# Fitting a helical minibinder to precorrin-3B synthase

The binder covers a patch of strands, loops and a little helix on precorrin-3B synthase from Actinomycetes, where arginines mingle with phenylalanines and alanines. The binder has 63 residues and meets this surface with two helices.

Target, possibly one domain of the enzyme: MGQLSFFSAEARQPCVGDLAGLLCGPGRALGFARGRAARVSVGVDGRARAAAVVAALAERGVQARADLDEDGSVQVTTAFRTDLAGLAAQWLDGHRKIVPADLTLDGGALRLWALASGRWVESGYFLGLDPEAPDTHEALRKALATSGLPSTLLTEKAGGPALRVVGRRRLERLAELVGRAPRGVADRTWPAA

Starting binder: PSEKAREEIANLRRLQEQLRILHRTERAEAIGEGATEAELADAKREFLEAMQKVADRIESLRQ

Predicted structure:
Amino acid sequence: MGQLSFFSAEARQPCVGDLAGLLCGPGRALGFARGRAARVSVGVDGRARAAAVVAALAERGVQARADLDEDGSVQVTTAFRTDLAGLAAQWLDGHRKIVPADLTLDGGALRLWALASGRWVESGYFLGLDPEAPDTHEALRKALATSGLPSTLLTEKAGGPALRVVGRRRLERLAELVGRAPRGVADRTWPAA
Amino acid sequence: PSEKAREEIANLRRLQEQLRILHRTERAEAIGEGATEAELADAKREFLEAMQKVADRIESLRQ
Repeated sequence: MGQLSFFSAEARQPCVGDLAGLLCGPGRALGFARGRAARVSVGVDGRARAAAVVAALAERGVQARADLDEDGSVQVTTAFRTDLAGLAAQWLDGHRKIVPADLTLDGGALRLWALASGRWVESGYFLGLDPEAPDTHEALRKALATSGLPSTLLTEKAGGPALRVVGRRRLERLAELVGRAPRGVADRTWPAA
Repeated sequence: PSEKAREEIANLRRLQEQLRILHRTERAEAIGEGATEAELADAKREFLEAMQKVADRIESLRQ
């Protein structure tokens, strides 16, 4: 009865490319070993969200650890890996985060973006952006629109910059693409199905 | 070293093994595509420099 888009997270095998979704948000990539290896890190709110991110990384074969920061956020950091080097090369110009020109946001990437930084604010679903990479924000808004999810860029939000998705049809599409909430993820952080 | 440092060292040693495997694979492919001796030497130098970066990070964590 239910029809899943073949681009949805539940219709595809998890892969390391999905970690692009963390970089859409406040995640950071770090190149190492002359660009032949990299790690990804992301700060998230609370231990439950961090555990869900670690579990999602493990599903993709990526070992990570979670460390509590002094401000109450939790930093999730992957090991340095050769299979993340390509992702880092696409998303970095020197040390600066950029958005790859050929970025396509499928359900796997959207799932990790929502998992790390997604939340409801009133009737809109917010996908968090990286406040230290403002040059990426408009490119990500356009990429999200190309995936069928037009959004509004918000820069004055107390929780940091975000893309706001509103409207029944768009929110249903987002929920279908990201799939069902992982265990332990609060309803306030996951797109409604 | 702390438990966090020991875990990172173990991960870095696994990274060294990944780098060795990658180098062997890329070298075999380059040879099959007709790479020159100079190109193979350059690739080996880059590999050894990457391995040294990892070794330096391991040593720093042991201290």

All structures and outcomes here are predictions, with no measurements behind them. Each design is built on and compared with the reference, meaning the best design so far. Swaps always refer to binder positions.

## The arginine rim and the phenylalanine patch

The first design is R14D+E49L. Arg14 on helix 1 only grazes target Gln63, while Glu49 on helix 2 lies against target Arg34 and forms a salt bridge with it. The design ranks higher and becomes the reference. Asp14 has no lasting contact, and Leu49 still rests on Arg34. Covering the arginine's hydrocarbon stem may be enough here, and Asp14 may suit the positive surface, but their effects cannot be separated.

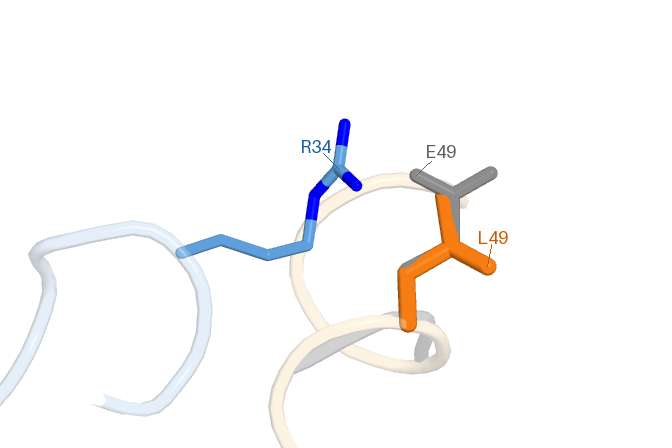
E49L beside target Arg34, with the old side chain gray, the new one orange and the target blue. In every panel, a dashed line is a polar contact in that particular model; the text goes by what most predictions agree on, which may be fewer bonds.

K4Y+V54I changes both helices. Lys4 leans on target Arg65 and pairs with target Asp67, and Val54 touches target Phe32. The predicted effect is strongly negative. No reliable pose emerges, so a lost charge pair or crowding at Phe32 can only be guessed at.

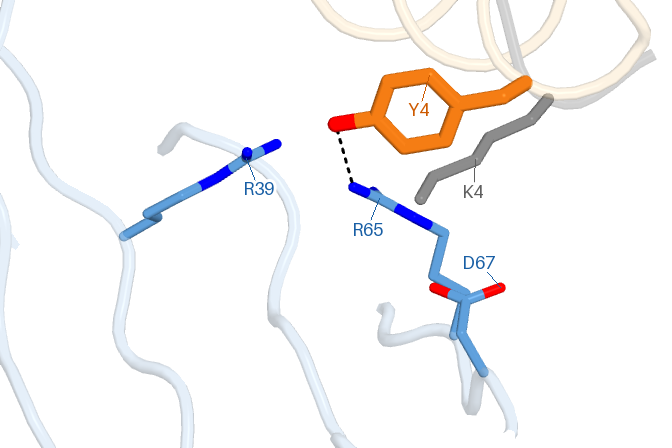
K4Y with target Arg39, Arg65 and Asp67.

In L12V+E46V, the outgoing Leu12 brushes target Phe32 and Phe80, and Glu46 forms a salt bridge with target Arg34. This design comes out far behind in the prediction. Val12 skims Phe80, Val46 hardly reaches target Arg36, and binder Gln18 and Val54 lose their packing. Removing the bridge while shortening a hydrophobic side chain plausibly loosens both helices.

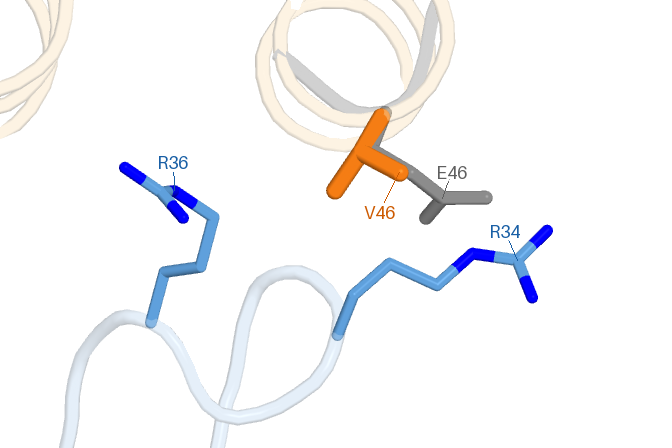
E46V near target Arg34 and Arg36.

E46R+A50S replaces that same glutamate along with Ala50, which sits against target Ala33. The modelled interface deteriorates sharply, leaving no dependable placement. An arginine facing target Arg34 would turn attraction into repulsion, which is a likely cause.

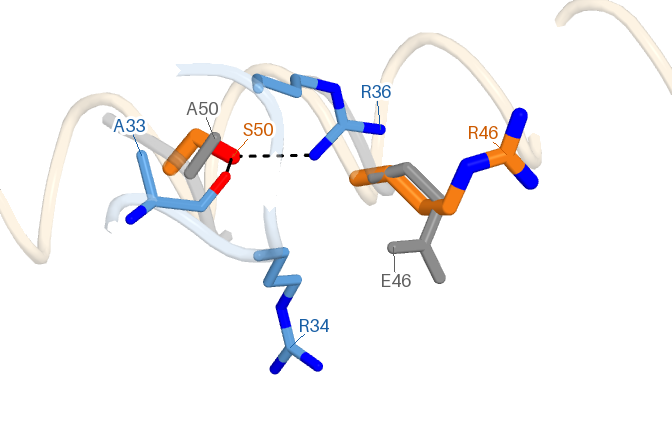
E46R+A50S with target Ala33, Arg34 and Arg36.

N11I+L12V alters neighbours on helix 1. Asn11 hydrogen-bonds to target Gln63 and touches target Ala79, while Leu12 lies at the edge of the target's phenylalanines. The result is far inferior by the score, and its pose is uncertain. Isoleucine cannot make that hydrogen bond, and adjacent beta-branched residues may weaken the helix.

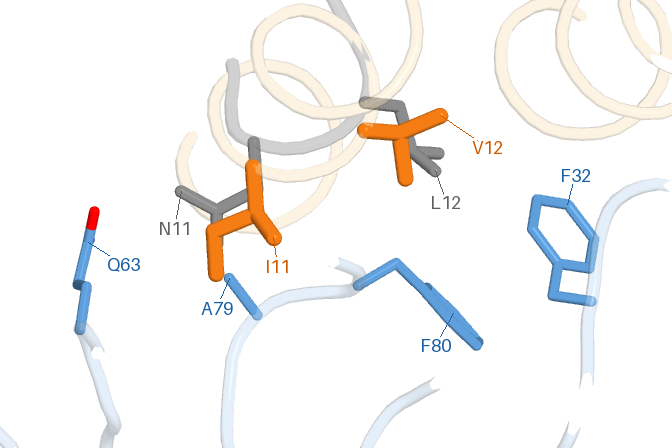
N11I+L12V laid onto the reference pose, with target Phe32, Gln63, Ala79 and Phe80.

## The binder's turn and the middle of the interface

T36S+E39Q involves binder Thr36 in the connecting loop and binder Glu39 on helix 2, neither in steady contact with the target. It ranks much higher, and both swaps are carried forward. The new residues make no steady contact either. Elsewhere, binder Leu19 gains packing against target Arg36, and binder Glu8 loses its bridge to target Arg39. These shifts do not explain so large a gain.

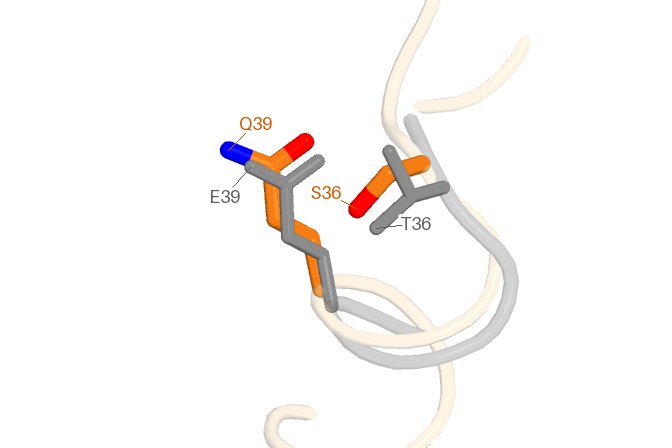
T36S+E39Q, with no target residue near enough to draw.

Next comes Q18Y+L49Q. Gln18 nestles against target Thr82, hydrogen-bonding to its side chain and backbone, and Leu49 covers target Arg34. The design ranks far lower. The binder adopts a different pose, with Tyr18 against target Gly148 and Arg173 and Gln49 just reaching target Lys142. Tyrosine probably cannot reproduce the amide's fit at Thr82, though losing the leucine may contribute.

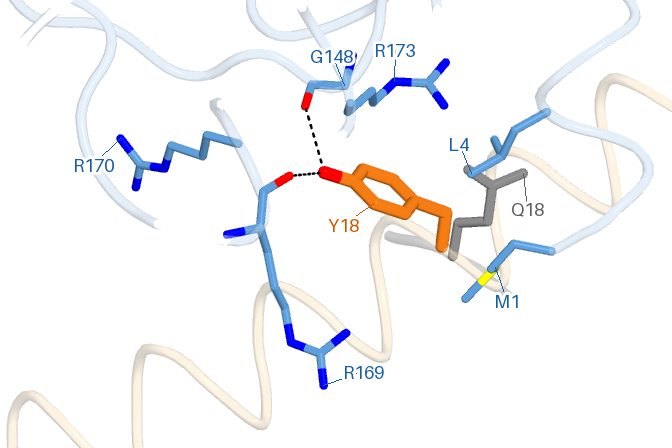
Q18Y with the old binder laid onto the new pose, near target Gly148, Arg169, Arg170 and Arg173.

E7V+K53E replaces Glu7, a salt-bridge partner of target Arg65, and Lys53, which rests on target Ala33. The ranking is essentially unchanged, so the reference stays. Val7 only grazes Arg65, whereas Glu53 touches target Phe32 and Ala33 and hydrogen-bonds to the backbone of target Ala33 and Arg34. Either the bridge is dispensable or the new contacts offset its loss.

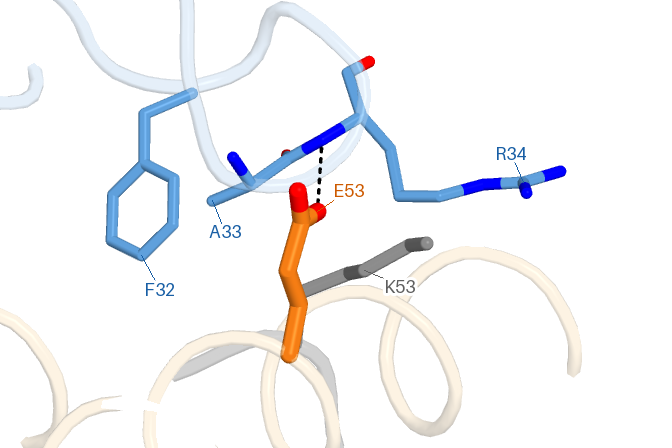
K53E beside target Phe32, Ala33 and Arg34.

With N11E+L12W, Asn11 on target Ala79 and Leu12 near target Phe32 and Phe80 both grow larger. The predicted effect is heavily negative. Trp12 does lie against both rings, and Glu11 pairs with target Arg65, but binder Lys4 loses its packing there, Glu7 its bridge, and Leu19 its contact with target Arg36. The extra bulk may displace helix 1.

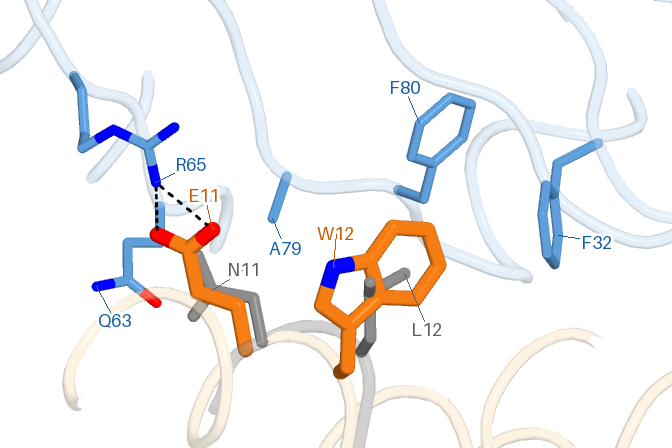
N11E+L12W among target Phe32, Arg65, Ala79 and Phe80.

Q18S+K53W shortens the glutamine bonded to target Thr82 and enlarges the lysine on target Ala33. By the score, it is much inferior. Ser18 scarcely reaches Thr82, and binder Leu22 loses contact with it too, while Trp53 lies on target Ala33 and Arg34. Serine seems too short to keep the hydrogen bonds, although the tryptophan may share the blame.

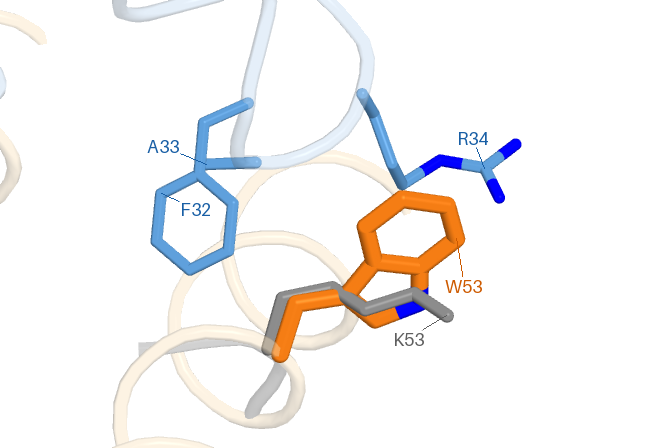
K53W with target Phe32, Ala33 and Arg34.

K4I+L15I puts isoleucine at two helix 1 sites. Lys4 contacts target Arg65 and Asp67, and Leu15 sits among target Phe32, Ala37, Phe80 and Arg81. Here the modelled interface deteriorates badly. Ile4 has no charge to offer Asp67, Ile15 misses Phe32, and binder Asn11, Gln18 and Leu19 also lose contacts. Side-chain shape may matter at position 15, though the lost salt bridge is another candidate.

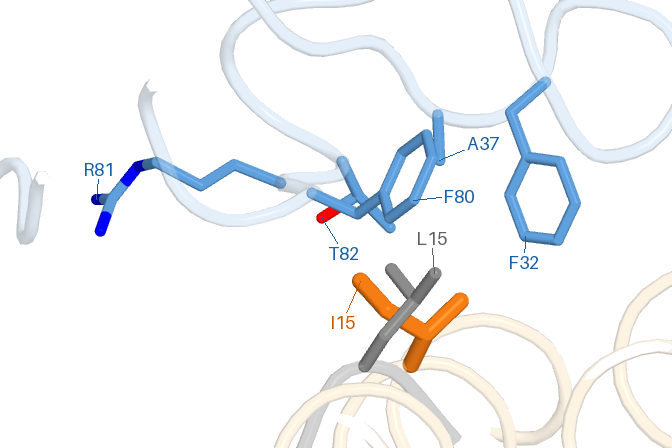
L15I amid target Phe32, Ala37, Phe80, Arg81 and Thr82.

## Around target Arg65 and Ala79

E7D+N11D places aspartates where Glu7 pairs with target Arg65 and Asn11 touches target Ala79. It comes out about level in the prediction and is not kept. Both aspartates bridge to Arg65 and Asp11 stays on Ala79, while binder Lys4 loses its packing. Short acidic side chains appear to fit without adding much.

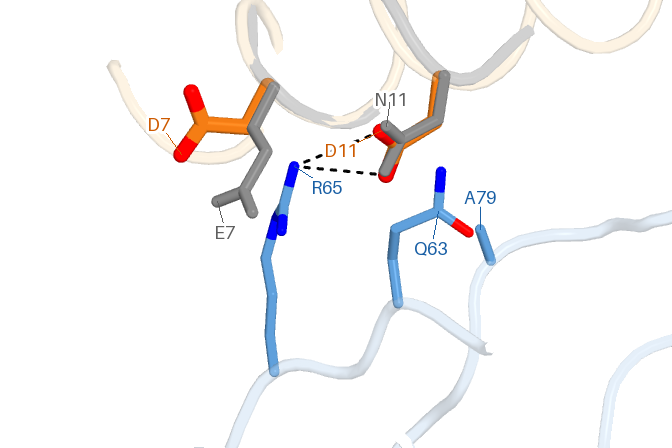
E7D+N11D near target Gln63, Arg65 and Ala79.

In E8M+N11Y, the departing Glu8 has only faint contact with target Arg39 and Phe80, and Asn11 rests on target Ala79. This design ranks much lower and cannot be placed with confidence. Position 11 may have little room for a ring, but the methionine's part is unknown.

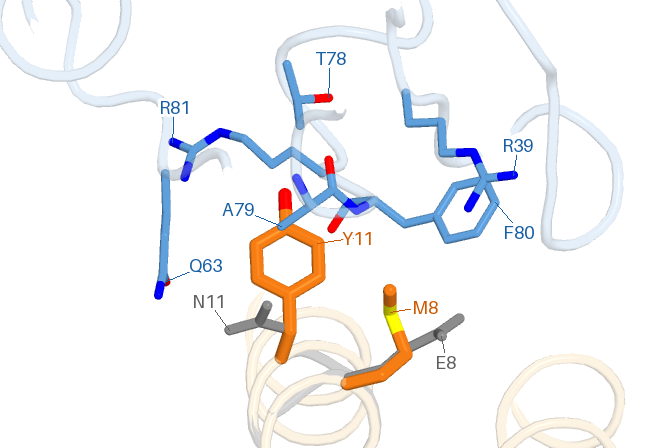
E8M+N11Y laid onto the reference pose, with target Arg39, Gln63, Ala79 and Phe80.

N11D+K53T changes the residues touching target Ala79 and Ala33, respectively. The predicted effect is roughly neutral, and the reference stands. Asp11 keeps Ala79, and Thr53 contacts target Phe32 as well as Ala33. Aspartate is close to asparagine in size, which probably explains why it is tolerated again.

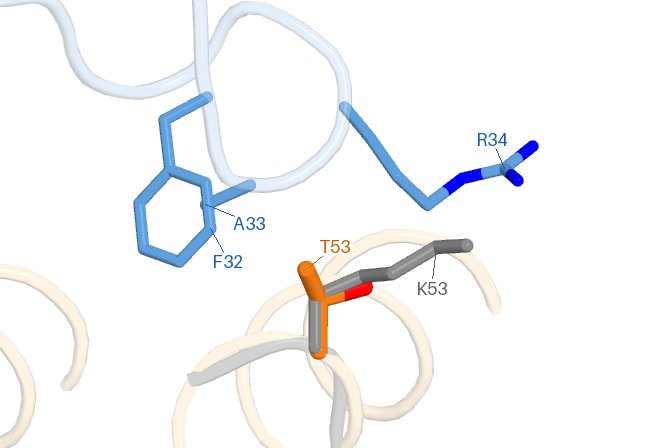
K53T beside target Phe32, Ala33 and Arg34.

E7Q+L49F neutralizes the glutamate paired with target Arg65 and swaps the leucine on target Arg34 for a ring. The prediction puts it far behind. Gln7 hydrogen-bonds to Arg65 and Phe49 stays on Arg34, but binder Leu19 leaves target Arg36. Since the design with Val7 held level without the bridge, suspicion falls more on the bulk of Phe49.

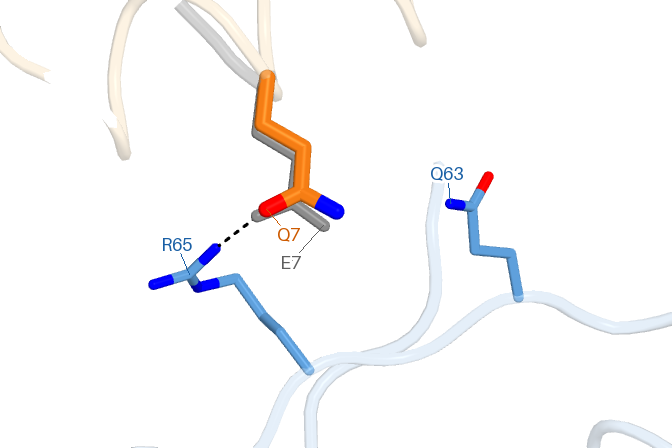
E7Q with target Gln63 and Arg65.

## Helix 2 over target Phe32 and Ala33

A50S+R62Q changes Ala50, against target Ala33, and Arg62, which has no steady partner. The score hardly moves, and neither swap is kept. Ser50 retains the contact and adds a hydrogen bond to the Ala33 backbone. That tolerance suggests E46R was the main problem in E46R+A50S.

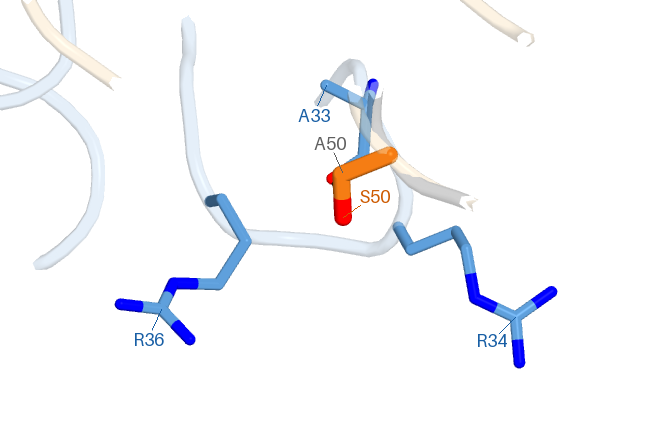
A50S near target Ala33, Arg34 and Arg36.

In I21A+R57Y, Ile21 has no lasting target contact, while Arg57 lies on target Phe32, close to the like charge of target Arg39. The modelled interface improves, making this the reference. Ala21 stays clear of the target, Tyr57 keeps Phe32, and binder Glu8 regains its bridge to Arg39. Tyrosine plausibly preserves packing while relieving repulsion, though I21A may also help.

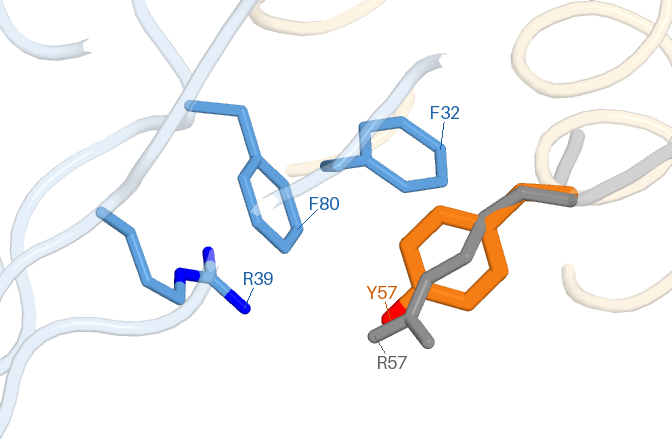
R57Y with target Phe32, Arg39 and Phe80.

## The whole interface

The best design overall carries R14D+I21A+T36S+E39Q+E49L+R57Y. It ranks far higher than the start and has a confidently predicted interface.

Its sequence: PSEKAREEIANLRDLQEQLRALHRTERAEAIGEGASEAQLADAKREFLLAMQKVADYIESLRQ

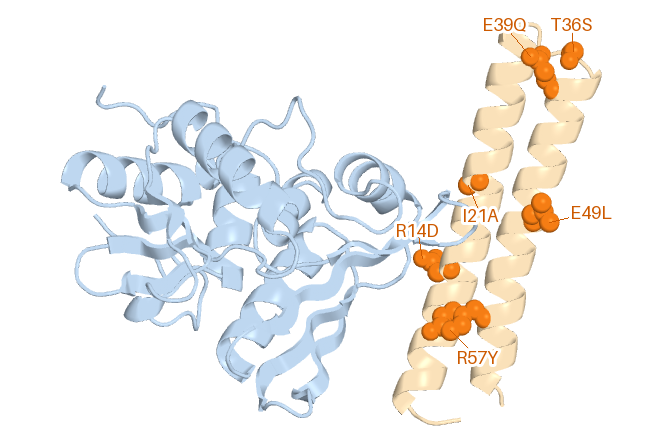
The final complex, with the target pale blue, the binder pale orange and side chains that differ from the start as orange spheres.

Because swaps come in pairs, preferences at single positions are inferences. On helix 1, the predictions favor leucine at 15 against target Phe32 and Phe80, and glutamine at 18 bonded to target Thr82, supported by binder Leu19 and Leu22. On helix 2, they favor a small residue at 50 over target Ala33, with valine at 54 and tyrosine at 57 on Phe32.

Around the rim, they favor binder Glu46 and Leu49 at target Arg34, binder Lys4 opposite target Asp67, and asparagine or aspartate at binder position 11. Binder Glu7, Glu8 and Glu26 pair with target Arg65, Arg39 and Arg36, although position 7, like 53, appears to allow some variety.

The predictions argue against larger residues at 11, valine or tryptophan at 12, glutamine or phenylalanine at 49, and replacing Lys4, Leu15, Gln18 or Glu46. They also favor exploring outside the contact surface, since the largest predicted step up comes from swaps in and beside the binder's turn.